# Editing a nanobody against a FeoA-like domain

The starting design was a nanobody positioned against a ferrous iron transporter FeoA-like domain-containing protein from Bacteroidota. All structures and binding effects described here were computed, not measured.

Target sequence: MSVADAKTIRLSELPTGTRAVIKEHEQTDFKLTLMEMGCIPGEPVWIEMIAPMGDPMAIQIAGYYLSIRKQDAESIWVEVTPNYPNP

Starting nanobody: QVQLVESGGGLVQAGGSLRLSCAASGYTGSIIAVGWFRQAPGKEREGVAAMDTRSGGTLYADSVKGRFTISRDKGKNTVYLQMDSLKPEDTATYYCAARLRGSYTRGFGQWGQGTQVTVSS

Folding the sequences together gives this model.
Amino acid sequence: MSVADAKTIRLSELPTGTRAVIKEHEQTDFKLTLMEMGCIPGEPVWIEMIAPMGDPMAIQIAGYYLSIRKQDAESIWVEVTPNYPNP
Amino acid sequence: QVQLVESGGGLVQAGGSLRLSCAASGYTGSIIAVGWFRQAPGKEREGVAAMDTRSGGTLYADSVKGRFTISRDKGKNTVYLQMDSLKPEDTATYYCAARLRGSYTRGFGQWGQGTQVTVSS
């Protein structure tokens, strides 16, 4: 996994509302869960909201609405996409 | 309304190669992801490889990364799993699966019947 790409960051550091696509998953048990759900590179992702202590995070990923822990979001690398206005 | 049929399984020596095929038919325009899963006796089914059909993005289980390659034939609705450097630990029934647009089923809701891969030492 290379982190040298200019726009690739961890999902946990994506600003709320910023649109991105999945680039890669780190080796964790969570990766296996995401694979079974079809949350694979190229699928859209963004953060809807973050709980007051920074954990958990409510996200949209590959068309799913999920609540995930910040440590799980740290294992997901994303690429920021051109901005769209939120509807 | 989508059917998936796997082929290409068999018996192979360790270090050898096999290519699995998955032919999709029916309302294939609804397929948004394809994947290969496997289940060995006494173990839970696990994801092996998956591909997003629009972007071509792929994901591999760590145990097969660098040895297995998922691909597809653009015109034939066929998905492949190239398996190189096979190990006895790869012995399992391999399933092709698809995620369909608009499905309320979480994850991959369409499955083939499976093809056996046996890797002898």

Residues are numbered sequentially along each chain, without an antibody numbering scheme. In CDR2, A50 and D52 rested on target I40, R54 formed a salt bridge with target E43, and L59 lay across target H25, K31, M35 and P41. In CDR3, R99 and the G107 backbone hydrogen-bonded to target Y64, while R106 and F108 covered the target stretch from E36 to G38. The framework contributed too: F37 met target E36, and Y60 and D62 engaged target K31.

## 1. A50L

The edit A50L in CDR2 was predicted to be deleterious. Alanine had fitted its methyl group against target I40, and with leucine the nanobody could not be placed reliably. The larger side chain may have been crowded in these surroundings. The starting design was kept.

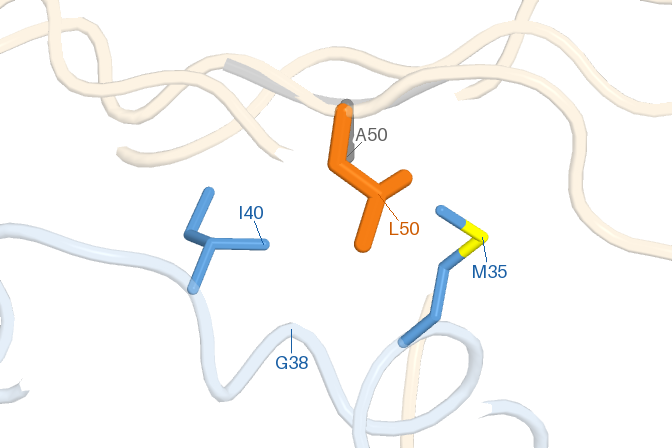
A50L is overlaid on the earlier pose near target M35, G38 and I40, with the old side chain gray, the new one orange and target residues blue. These views use one predicted model apiece and draw its polar contacts as dashes; a bond that most other predictions lack is treated as absent in the text.

## 2. R99L

In CDR3, R99L was expected to reduce affinity. Arginine had leaned on target Y64 and hydrogen-bonded to both that residue and the backbone of target A62. Leucine's side chain can form neither bond, which may explain why no dependable binding arrangement emerged.

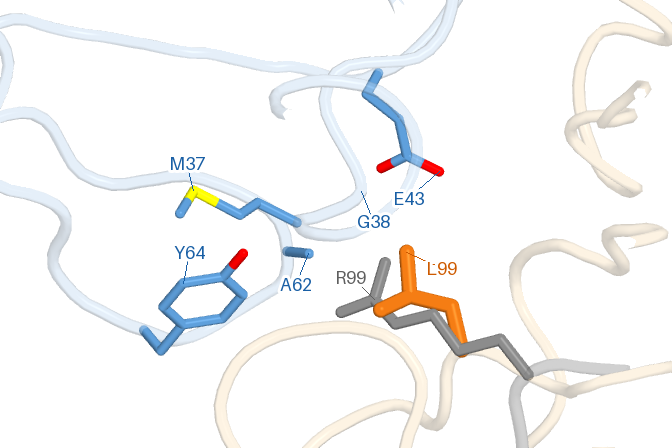
R99L is shown with target M37, G38, E43, A62 and Y64.

## 3. D52N

D52N in CDR2 was predicted to be strongly beneficial and gave the best design so far. Aspartate had held a negative charge close to the negative target E43. Asparagine kept the packing on target I40 and added hydrogen bonds to E43 and the backbone of target P41. An amide has nearly the shape of a carboxylate but is neutral and donates hydrogen bonds, so the edit probably turned repulsion into attraction without needing more room. N52 was carried forward.

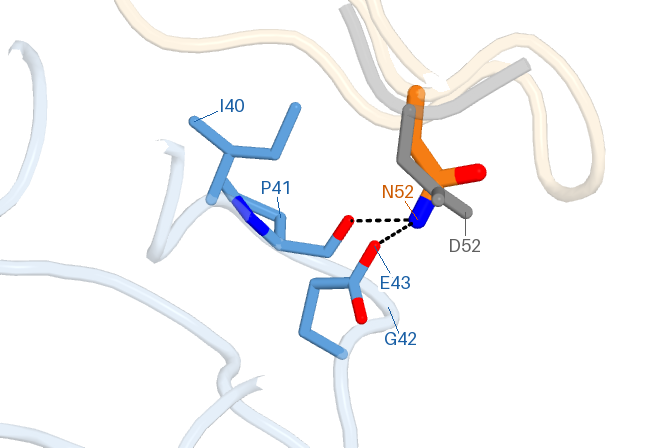
D52N is shown beside target I40, P41, G42 and E43.

## 4. A50L

Tried again with N52 present, A50L was expected to reduce affinity sharply. Binder A50 had still been resting on target I40, and leucine again left the placement uncertain. Changing position 52 was evidently not enough to accommodate it.

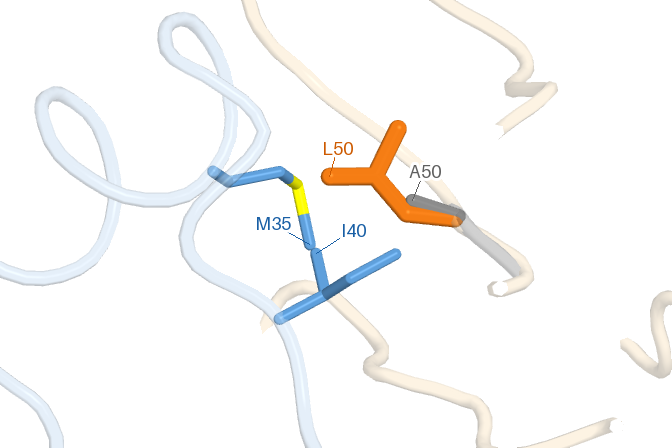
A50L is superimposed on the earlier pose beside target M35 and I40.

## 5. N52L, R99L and F108I

The combination of N52L, R99L and F108I was predicted to be strongly deleterious. The leucines removed side chains that had hydrogen-bonded to target P41, E43, A62 and Y64, and with them a salt bridge that binder R99 now made to E43. Isoleucine replaced a flat ring lying on target E36 and G38. The variant had no reliable pose, and the loss cannot be divided among its edits.

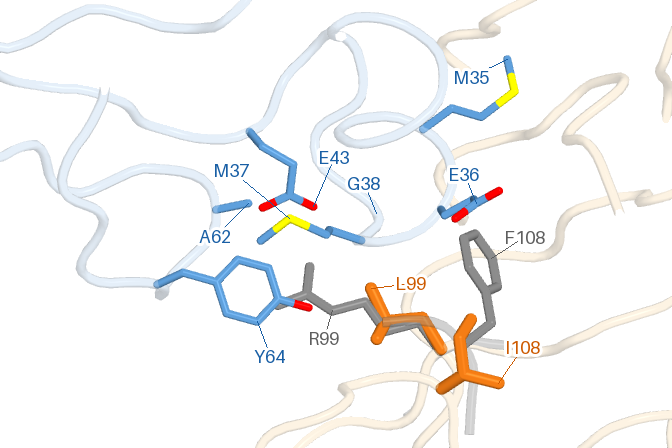
R99L and F108I are overlaid on the earlier pose near target E36, G38, E43, A62 and Y64.

## 6. A33R, L59N and G107D

Together, A33R, L59N and G107D were expected to reduce affinity greatly. A33 in CDR1 had only grazed target I40, L59 had covered a largely nonpolar patch including target M35, I40 and P41, and the G107 backbone had bonded to target Y64. No convincing complex was obtained. Charged groups at two small positions and a polar group on that patch could all have contributed.

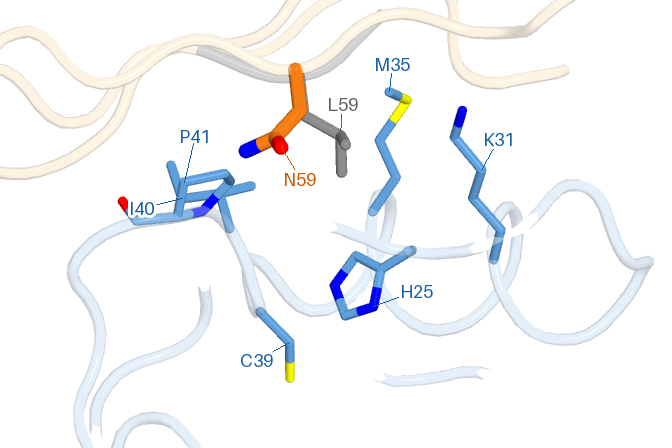
L59N is laid onto the earlier pose among target H25, K31, M35, I40 and P41.

## 7. A33G

A33G alone was predicted to be neutral and was not kept. Glycine, like alanine, made only marginal contact with target I40. Binder L59 lost its own contact with I40 at no evident cost, suggesting that neither it nor the alanine methyl mattered much here.

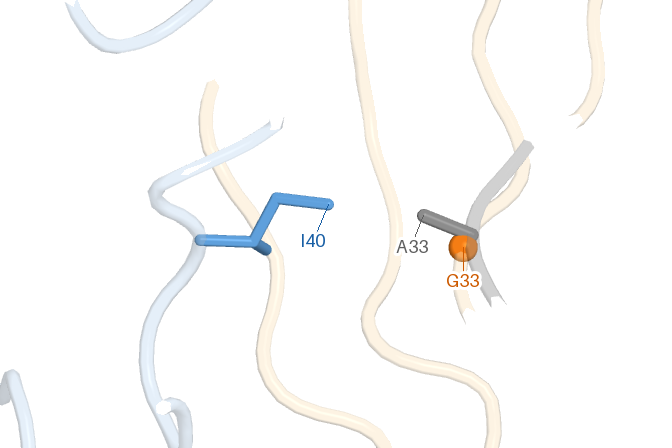
A33G is shown next to target I40.

## 8. G57N

A large reduction in affinity was expected from G57N in CDR2. Glycine had just brushed target P41, and the variant could not be positioned with confidence. So slight a contact does not explain the loss, although the loop may need glycine's small size or unusual backbone angles.

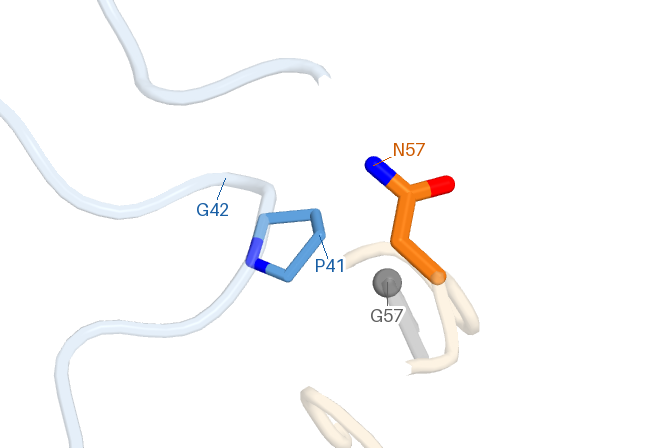
G57N is shown near target P41 and G42.

## 9. R99K

R99K was predicted to be strongly deleterious. Arginine had linked target E43, A62 and Y64, whereas lysine yielded no trustworthy pose. Positive charge alone therefore seems insufficient. Arginine's flat guanidinium group can donate hydrogen bonds across a wider span than lysine's single amine, which probably suits these scattered partners.

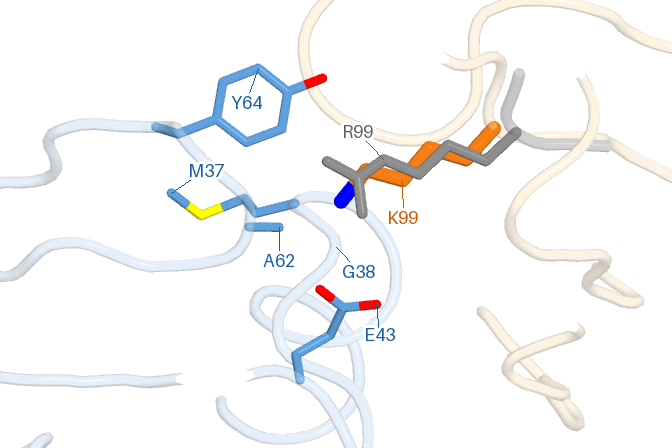
R99K is shown with target M37, G38, E43, A62 and Y64.

## 10. G57R, R106P and G107S

The variant carrying G57R, R106P and G107S was expected to reduce affinity substantially. It enlarged the glycines beside target P41 and Y64 and put proline where arginine had packed against target M37 and Y64. Its placement was uncertain. All three edits restrict backbone freedom, so altered loop shapes are a plausible cause.

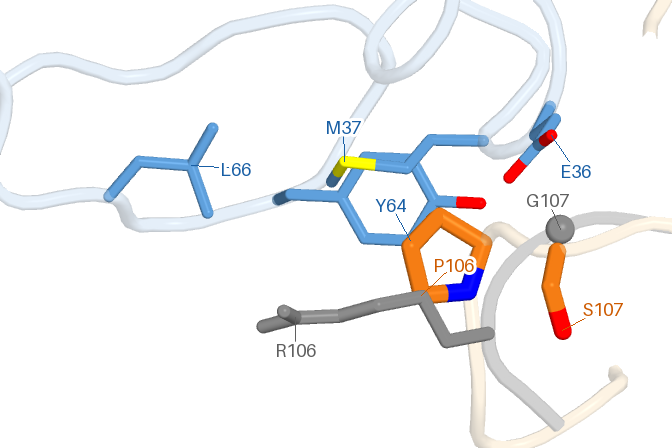
R106P and G107S are overlaid on the earlier pose near target E36, M37, Y64 and L66.

## 11. R54K, L59F and G107N

R54K, L59F and G107N were jointly predicted to be highly deleterious. Binder R54 no longer had a steady contact, but L59 had fitted against the patch around target M35, and G107 had bonded to target Y64. Extra bulk at those two sites may have interfered, though no reliable structure was available to show it.

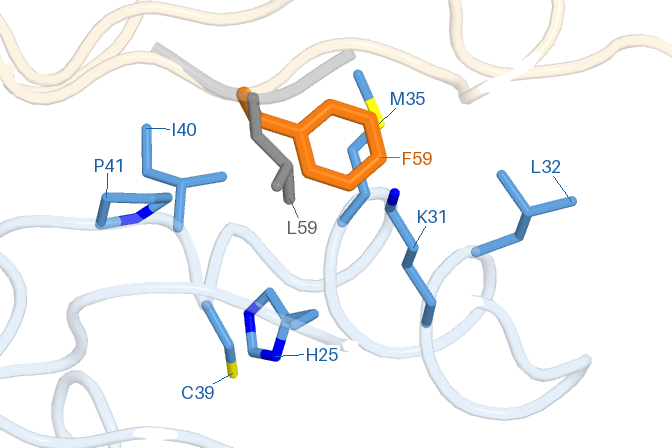
L59F is shown among target H25, K31, M35, I40 and P41.

## 12. F108Y

Adding a hydroxyl through F108Y was expected to reduce affinity. The ring stayed on target E36 and G38 and gained a hydrogen bond to the backbone of target M35, but binder R99 lost its salt bridge with target E43. That loss, or the cost of stripping water from the hydroxyl, may have outweighed the gain. A new hydrogen bond has to be judged against the whole interface.

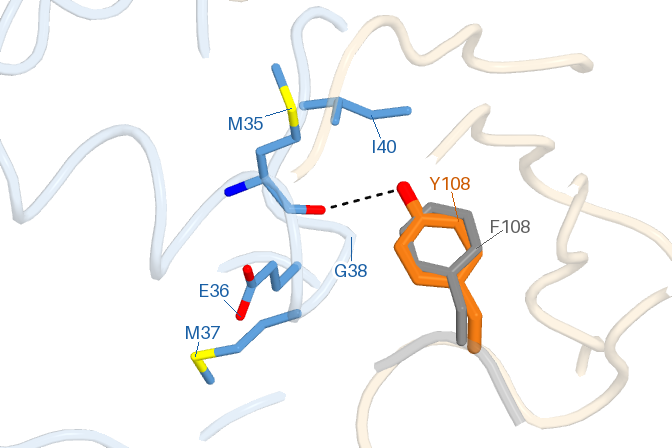
F108Y is shown against target M35, E36 and G38.

## 13. I32L, A33G and A50L

Combining I32L and A33G in CDR1 with A50L was predicted to be beneficial. L50 packed against target M35 as well as I40, extending the nonpolar contact. L32 lightly touched target E43, where isoleucine had lacked a steady partner, and G33 still grazed target I40. Binder N52 lost its hydrogen bond to target E43.

A50L had twice been unfavorable alone, and A33G had been neutral, so context appears to matter. Glycine may have made room for leucine, but I32L was never tested separately, and no single edit can take the credit. All three were carried forward in the best design so far.

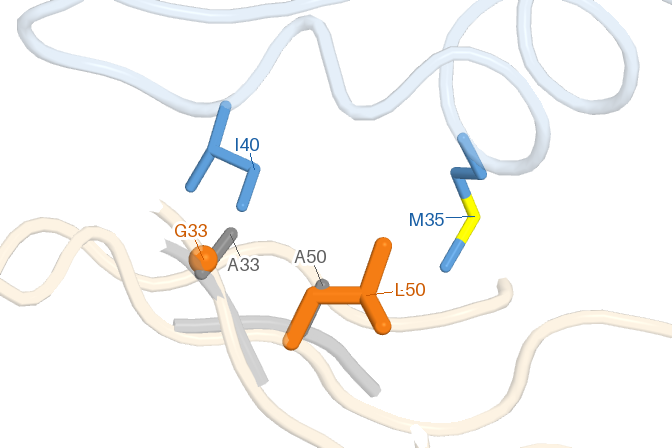
A50L and A33G are shown with target M35 and I40.

## 14. L50E, S55T and R106K

L50E, S55T and R106K together were expected to reduce affinity severely. Glutamate brought a charge to the position facing nonpolar target M35 and I40, a likely mismatch. However, S55 had hydrogen-bonded to the backbone of target P41, and R106 had rested on target M37 and Y64, so those edits may also have contributed. No dependable pose was found.

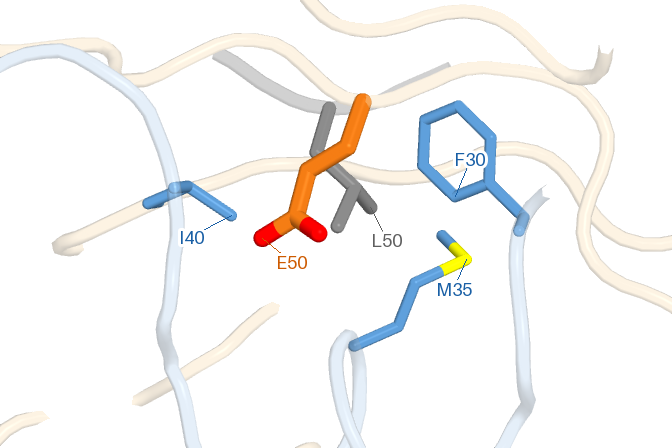
L50E is shown near target F30, M35 and I40.

## 15. R106Q

The predicted effect of R106Q was neutral. Glutamine stayed against target Y64 but lost the contact with target M37, suggesting that neither that contact nor the positive charge was essential. The best design so far retained R106.

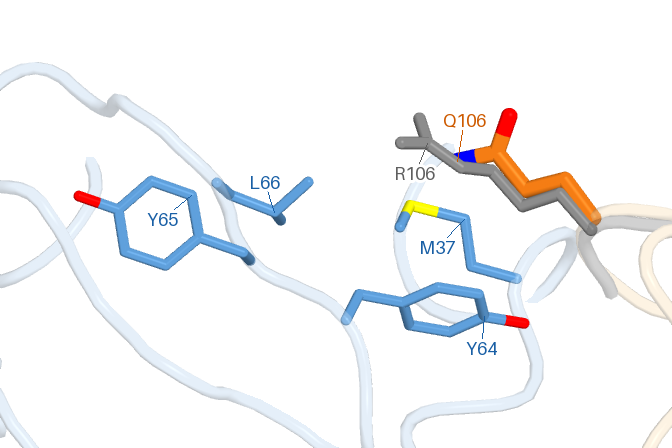
R106Q is shown beside target M37, Y64, Y65 and L66.

## 16. N52R, R99Q and G107S

The edits N52R, R99Q and G107S were predicted to be strongly deleterious as a set. A long arginine replaced the compact amide beside target I40 and P41, glutamine could not keep the salt bridge to target E43, and serine added bulk near target Y64. Any of these might explain why the variant found no clear placement.

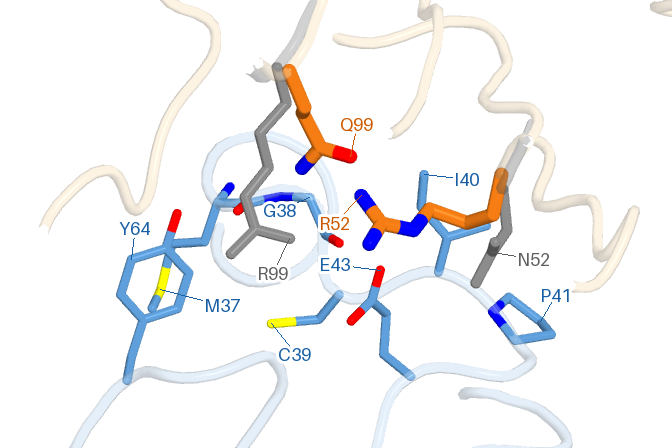
R99Q and N52R are overlaid on the earlier pose near target I40, P41, E43 and Y64.

## The final design and what the target favors

The best design overall came from variant 13 and carried I32L, A33G, A50L and D52N. Its interface was modelled with confidence, and its edits were expected to enhance affinity greatly over the start.

Final nanobody: QVQLVESGGGLVQAGGSLRLSCAASGYTGSILGVGWFRQAPGKEREGVALMNTRSGGTLYADSVKGRFTISRDKGKNTVYLQMDSLKPEDTATYYCAARLRGSYTRGFGQWGQGTQVTVSS

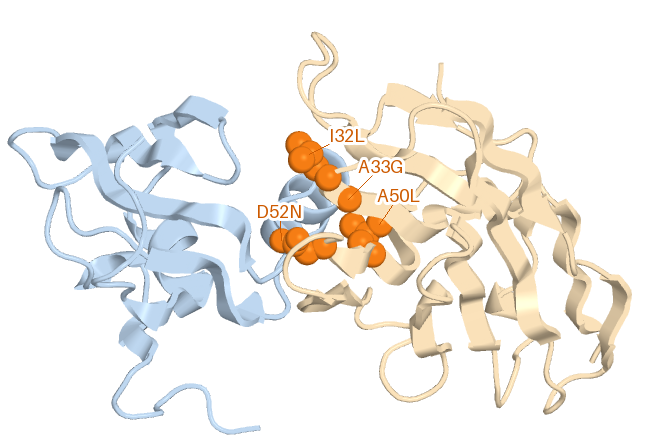
The final complex is shown with the target pale blue, the binder pale orange and the side chains that differ from the start as orange spheres.

The predictions favor a binder that covers target M35, I40 and P41 with well-fitted nonpolar side chains and offers hydrogen-bond donors nearby. Binder L59 and L50 supplied that cover, although L50 was favored only alongside L32 and G33. Position 52 did best as a compact, neutral amide, which joined S55 in bonding to the target P41 backbone. Position 99 favored arginine, reaching target E43, A62 and Y64, and even lysine was no substitute.

Around this core, the predictions favor phenylalanine over tyrosine at binder 108 and glycine at 57, while 106 tolerated glutamine. G107 seems worth keeping, though it was only changed in combinations. Framework F37, Y60, D62 and K65 also contacted the target but were never varied. The results argue against a negative charge beside target E43, probably against polar or charged groups on the nonpolar patch, and against adding bulk without considering the neighboring binder residues.